Student: The target is a DM13 domain-containing protein from the Parcubacteria group: MAHISLSPKFIKEVFLLFRKKSLKELIFGKTVSLAPPEQELMRWIENHPDDFVRAGGRKGNFLRIDPIHKGTGMVYLLPNRLGDTTRESILIFDPHTKITQGPDLWVYLIKHVGSGEFLNLGLLKGTKGGQAYVIPKPLIDLTRYQSTAIWCKQFAVLFSYAVLE

The starting minibinder is: MSLSAAEVLKGLKVIGVRLWQIGNYELEERLAEMLKEYKEYVDAGDLKKIEESKERAAELMREALRKNPEIAEDMRNIPAYAEIYRKLFS

All structures and binding effects here are predicted, and none of these binders has been made or tested.

What does p.Trp20Phe do, in the binder's first helix?

Tutor: Trp20 has no contacts to go by, because the starting design finds no reliable position on the target. The mutant ranks higher and becomes the running best. Phe20 rests against target Gly102 and Pro103. A glycine and a proline offer a plausible seat for a flat ring, though that doesn't explain why tryptophan fails to settle there.

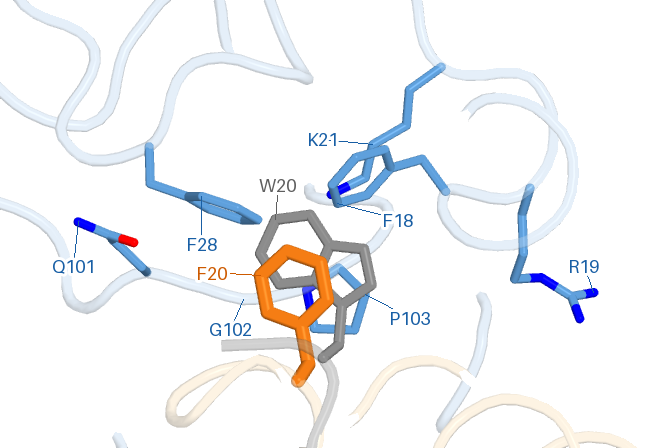
Binder p.Trp20Phe near target Gly102 and Pro103, with the old side chain gray, the new one orange and target residues blue. Each close-up shows one of several predicted models, with close polar atoms joined by dashes; the text follows the consensus of the predictions, so the two can differ.

Student: What about p.Leu35Phe, in the second helix?

Tutor: Leu35 lies against target Phe155. Predicted affinity is about the same, so leucine stays. The new ring reaches target Ala156 as well, but binder Glu28 loses its hydrogen bond to target Gln154. The gain and the loss may cancel.

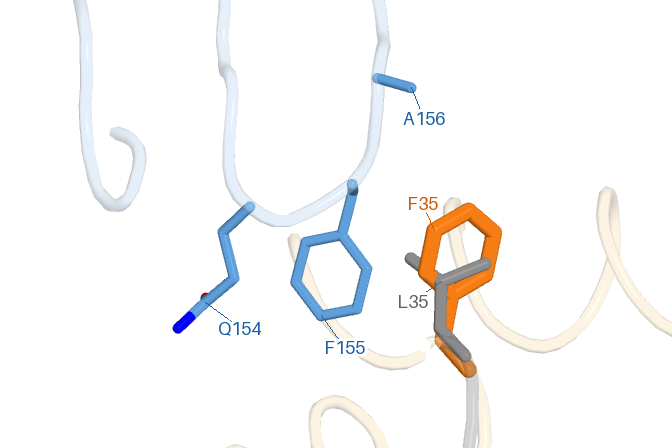
Binder p.Leu35Phe beside target Gln154, Phe155 and Ala156.

Student: And p.Lys13Tyr, back in the first helix?

Tutor: Lys13 runs along target Phe155 and Val157 and hydrogen-bonds to the backbone of Ala156. The calculation strongly disfavors the swap, and it is dropped. The mutant has no dependable placement. Perhaps a rigid ring cannot fit where the flexible lysine chain does.

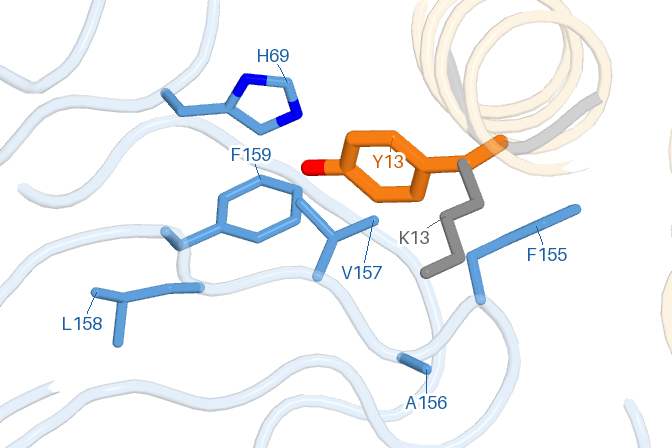
Binder p.Lys13Tyr laid onto the earlier pose, near target Phe155, Ala156 and Val157.

Student: Suppose p.Lys13Gly comes together with p.Glu40Arg?

Tutor: Lys13 has those same contacts, while Glu40, in the second helix, has no lasting contact with the target. The pair is expected to help, and both swaps enter the running best.

Gly13 only grazes target Phe155 and Val157, and Arg40 stays out of the interface. Elsewhere, binder Val17 gains contact with target Pro103 and Val157, and binder Ile78 with target Asp66. The binder also loses the hydrogen bonds from its Glu28 to Gln154 and its Tyr81 to Asp66, along with its Ala32 packing against Gln154. Removing the lysine may let the helix sit closer, but this mutant doesn't separate the two swaps.

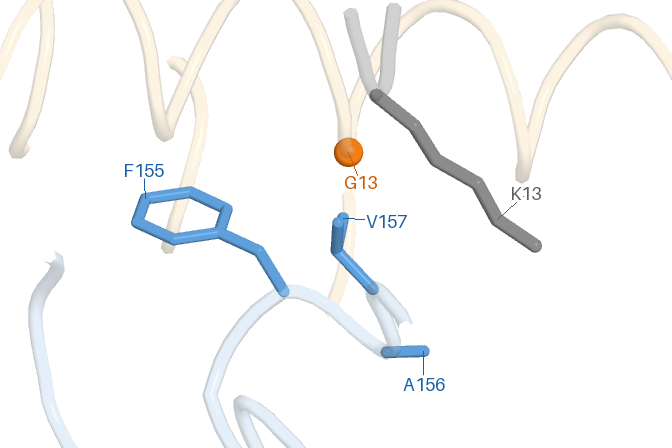
Binder p.Lys13Gly facing target Phe155, Ala156 and Val157.

Student: What happens with p.Phe20Trp, which restores the starting residue?

Tutor: Phe20 at this point touches target Leu26, Gly102 and Pro103. Predicted affinity is much higher, making this the running best. Trp20 keeps Gly102 and Pro103 and also meets target Lys24, Phe28 and Gln101, so the larger ring seems to cover the surface more fully.

This mutant differs from the start only by Gly13 and Arg40. Tryptophan's value therefore depends on its surroundings, probably on how the helix is seated.

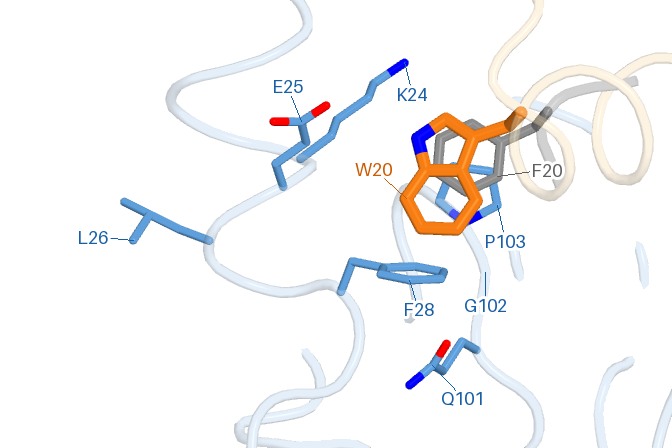
Binder p.Phe20Trp among target Lys24, Leu26, Phe28, Gln101, Gly102 and Pro103.

Student: How does p.Leu12Lys with p.Gln21Pro fare?

Tutor: Both are in the first helix, where Leu12 brushes target Phe155 and Gln21 hydrogen-bonds to the backbone of target Gln101. The mutant ranks far lower and is set aside. No convincing complex emerges. Proline cannot make that hydrogen bond and tends to disrupt helices, while lysine puts a charge near an aromatic ring. Either could be responsible.

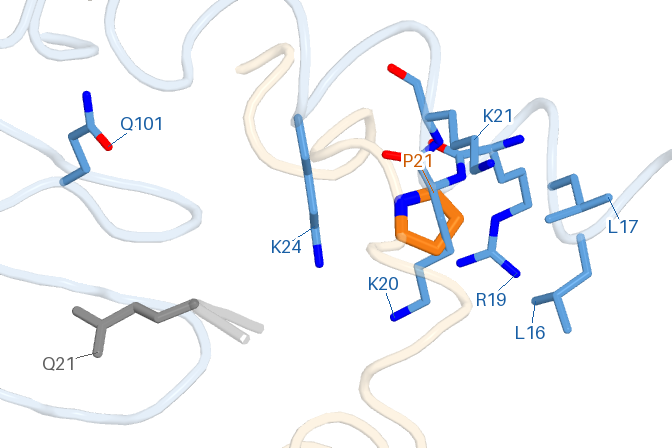
Binder p.Gln21Pro laid onto the earlier pose, near target Lys20, Lys21, Lys24 and Gln101.

Student: What about p.Ala32Val, in the second helix?

Tutor: Ala32 sits against target Gln154 and Phe155. The swap is expected to hurt badly, so alanine stays. The binder shifts on the target, and Val32 touches Phe155 without Gln154. Valine branches right next to the backbone, which may be awkward where the helix meets this target loop.

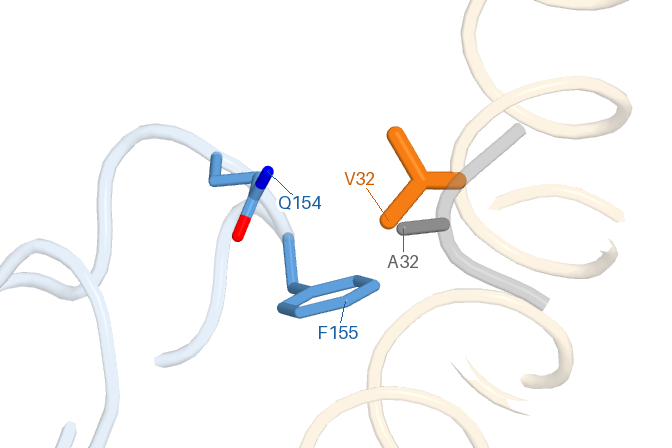
Binder p.Ala32Val beside target Gln154 and Phe155.

Student: And p.Leu35Phe on the present running best?

Tutor: Leu35 still leans on target Phe155. This time the calculation favors the swap, and it is carried forward. Phe35 contacts both Phe155 and Ala156, as it did before, but now nothing is lost elsewhere. The Glu28 hydrogen bond was already gone, which may let the extra packing count as a net gain.

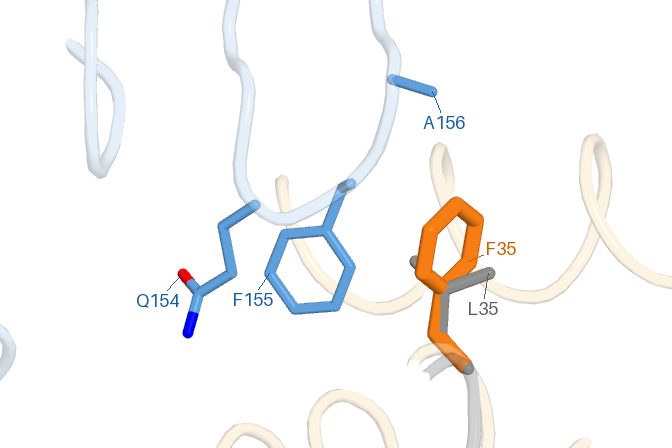
Binder p.Leu35Phe, with the old binder laid onto the new pose, beside target Gln154, Phe155 and Ala156.

Student: What does p.Leu9Glu do?

Tutor: Leu9, early in the first helix, makes no consistent contact with the target. The ranking is essentially unchanged, and the running best keeps leucine. Glu9 just skims target Ala156, so the position is probably too peripheral for the charge to matter much.

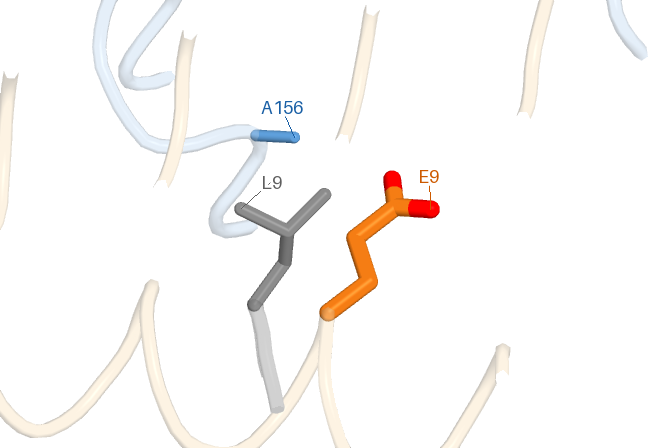
Binder p.Leu9Glu near target Ala156.

Student: How about p.Leu12Asp, p.Gly16Ser and p.Glu28Gln together?

Tutor: All of these positions border target Phe155. Leu12 and Gly16 touch it lightly from the first helix, and Glu28 packs against it from the second. Predicted affinity is far lower, and none of the swaps is kept. The binder no longer has a well-defined position. Aspartate's charge or serine's added bulk could disturb the fit around the ring, but the effect of each swap, including Gln28, is unknown.

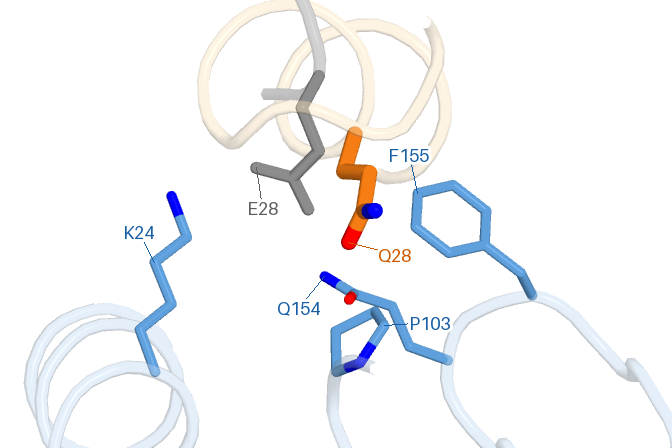
Binder p.Glu28Gln laid onto the earlier pose, near target Lys24, Pro103, Gln154 and Phe155.

Student: What if p.Gly13Lys puts the starting lysine back?

Tutor: Gly13 is in faint contact with target Phe155 and Val157. The mutant ranks much lower, so glycine remains. No reliable binding arrangement is predicted, which isolates position 13 as important. Lysine was accommodated alongside Phe20, but neither here nor in the starting design, both of which have Trp20. The seating that suits tryptophan may leave no room for it.

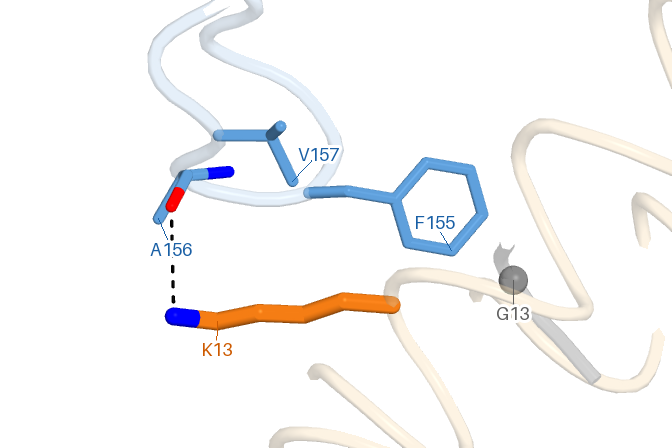
Binder p.Gly13Lys by target Phe155, Ala156 and Val157.

Student: What comes of p.Val17Trp, p.Trp20Glu and p.Leu31Ile?

Tutor: In the first helix, Val17 nestles among target Pro103, Phe155, Val157 and Phe159, and Trp20 covers target Gln101, Gly102 and Pro103. Leu31, in the second helix, grazes Phe155. This combination is heavily disfavored by the calculation and is discarded. Its placement on the target is uncertain. Tryptophan could overfill valine's hydrophobic niche, and glutamate gives up the broad ring at position 20, though the blame can't be apportioned.

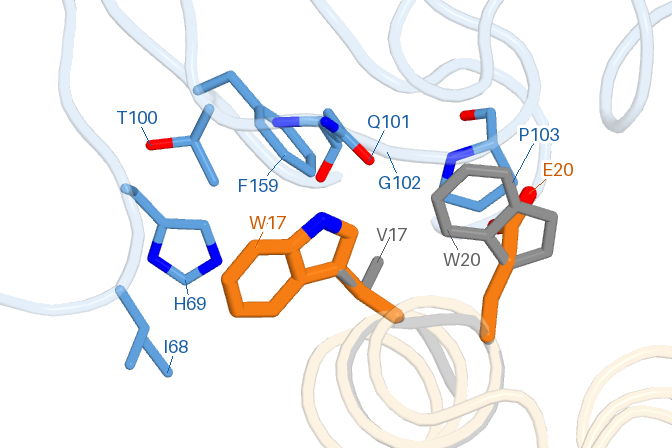
Binder p.Val17Trp and p.Trp20Glu laid onto the earlier pose, near target Gln101, Gly102, Pro103 and Phe159.

Student: And p.Tyr25Arg with p.Ala32Ser and p.Asn68His?

Tutor: Ala32 now touches target Phe155. Neither Tyr25, in the second helix, nor Asn68, in a binder loop, has a steady partner on the target. Predicted affinity is higher, and all three swaps join the running best.

Ser32 keeps the Phe155 contact and hydrogen-bonds to target Gln154. Binder Glu28 regains its own bond to Gln154, and binder Asp74 picks up contact with target Ile68. Arg25 and His68 remain uninvolved. A small hydroxyl suits the glutamine's amide, but the swaps come together, so serine can't be given sole credit.

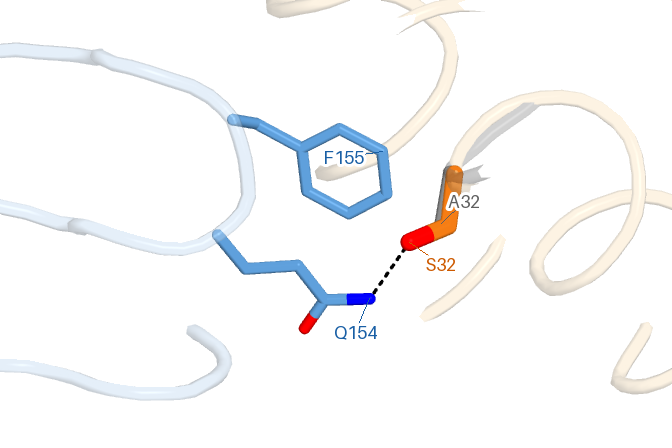
Binder p.Ala32Ser, with the old binder laid onto the new pose, beside target Gln154 and Phe155.

Student: What about p.Ser32Lys?

Tutor: Ser32 has that hydrogen bond to target Gln154 and the contact with Phe155. The swap is expected to make little difference, and serine is retained. Lys32 packs against both residues without the hydrogen bond, so the bond appears replaceable. Since a long chain is tolerated, valine's trouble here was more likely its branching than its size.

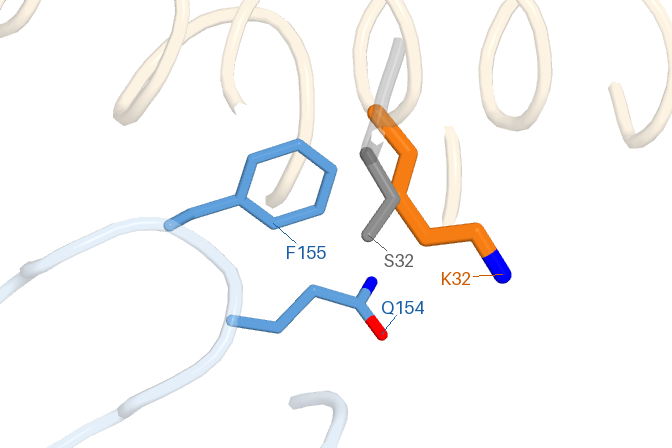
Binder p.Ser32Lys beside target Gln154 and Phe155.

Student: How do p.Gly13Leu, p.Gly23Asp and p.Leu31Trp do as a set?

Tutor: Gly13 lightly touches target Phe155 and Val157, Leu31 brushes Phe155, and Gly23, in the loop after the first helix, has no regular target contact. The mutant ranks far below the running best and goes no further. It fails to dock convincingly. Crowding by Leu13 would agree with the earlier results at that position, but the bulky Trp31 or a stiffer loop could also contribute.

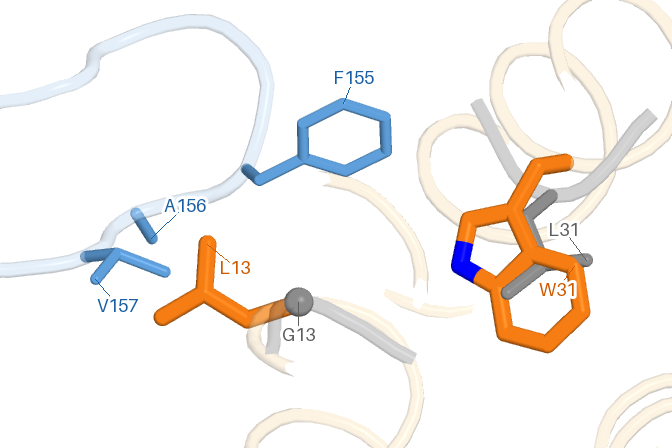
Binder p.Gly13Leu and p.Leu31Trp laid onto the earlier pose, near target Phe155, Ala156 and Val157.

Student: And p.Ile78Tyr?

Tutor: Ile78, in a loop toward the binder's C-terminus, lies against target Asp66, Pro67 and Ile68. Predicted affinity is much lower, so isoleucine stays. Tyr78 keeps Asp66 and Pro67 but loses Ile68. The long, flat ring probably matches this loop less well than a compact aliphatic side chain does.

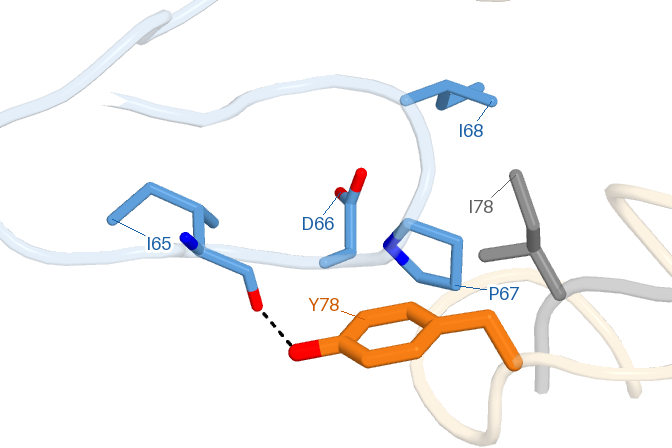
Binder p.Ile78Tyr against target Asp66, Pro67 and Ile68.

Student: Which design is best overall?

Tutor: The one carrying p.Lys13Gly, p.Tyr25Arg, p.Ala32Ser, p.Leu35Phe, p.Glu40Arg and p.Asn68His, with Trp20 restored. It ranks far above the start and has a confidently predicted interface: MSLSAAEVLKGLGVIGVRLWQIGNRELEERLSEMFKEYKRYVDAGDLKKIEESKERAAELMREALRKHPEIAEDMRNIPAYAEIYRKLFS

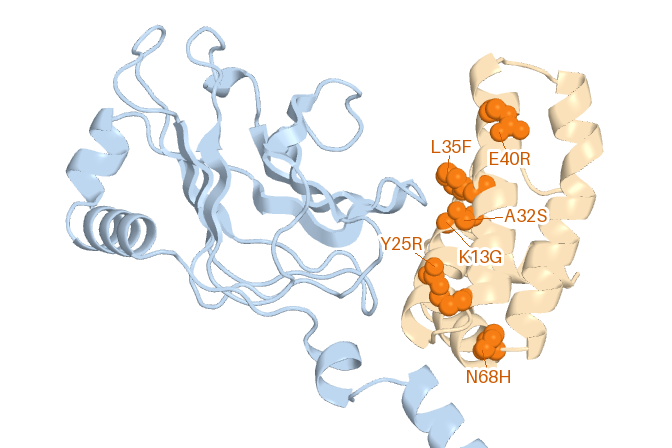
The final complex, with the target pale blue, the binder pale orange and side chains that differ from the start as orange spheres.

Student: So what does this target want from a binder?

Tutor: The predictions favor nonpolar packing around target Phe155 and Pro103, edged with hydrogen bonds. On the binder's first helix, that means glycine at 13 to leave room, and tryptophan at 20 to cover target Gln101 to Pro103. Between them, the compact Val17 meets target Pro103, Phe155, Val157 and Phe159, while binder Gln21 bonds to the Gln101 backbone. Neither of those two was varied alone.

On the second helix, the calculation favors phenylalanine at 35, against target Phe155 and Ala156, and an unbranched residue at 32. Binder Ser32 and Glu28 both hydrogen-bond to target Gln154. At the target loop from Asp66 to His69, isoleucine is favored over tyrosine at binder position 78, with binder Arg18 and Asp74 against Ile68 and binder Tyr81 against His69.

The clearest things to avoid are a large side chain at 13, valine at 32 and tyrosine at 78. Proline at 21, charge at 12 or 20, and extra bulk at 16, 17 or 31 are suspect, but they appear only in combinations. Positions 20 and 35 also show that a residue's predicted value can change once the rest of the interface does.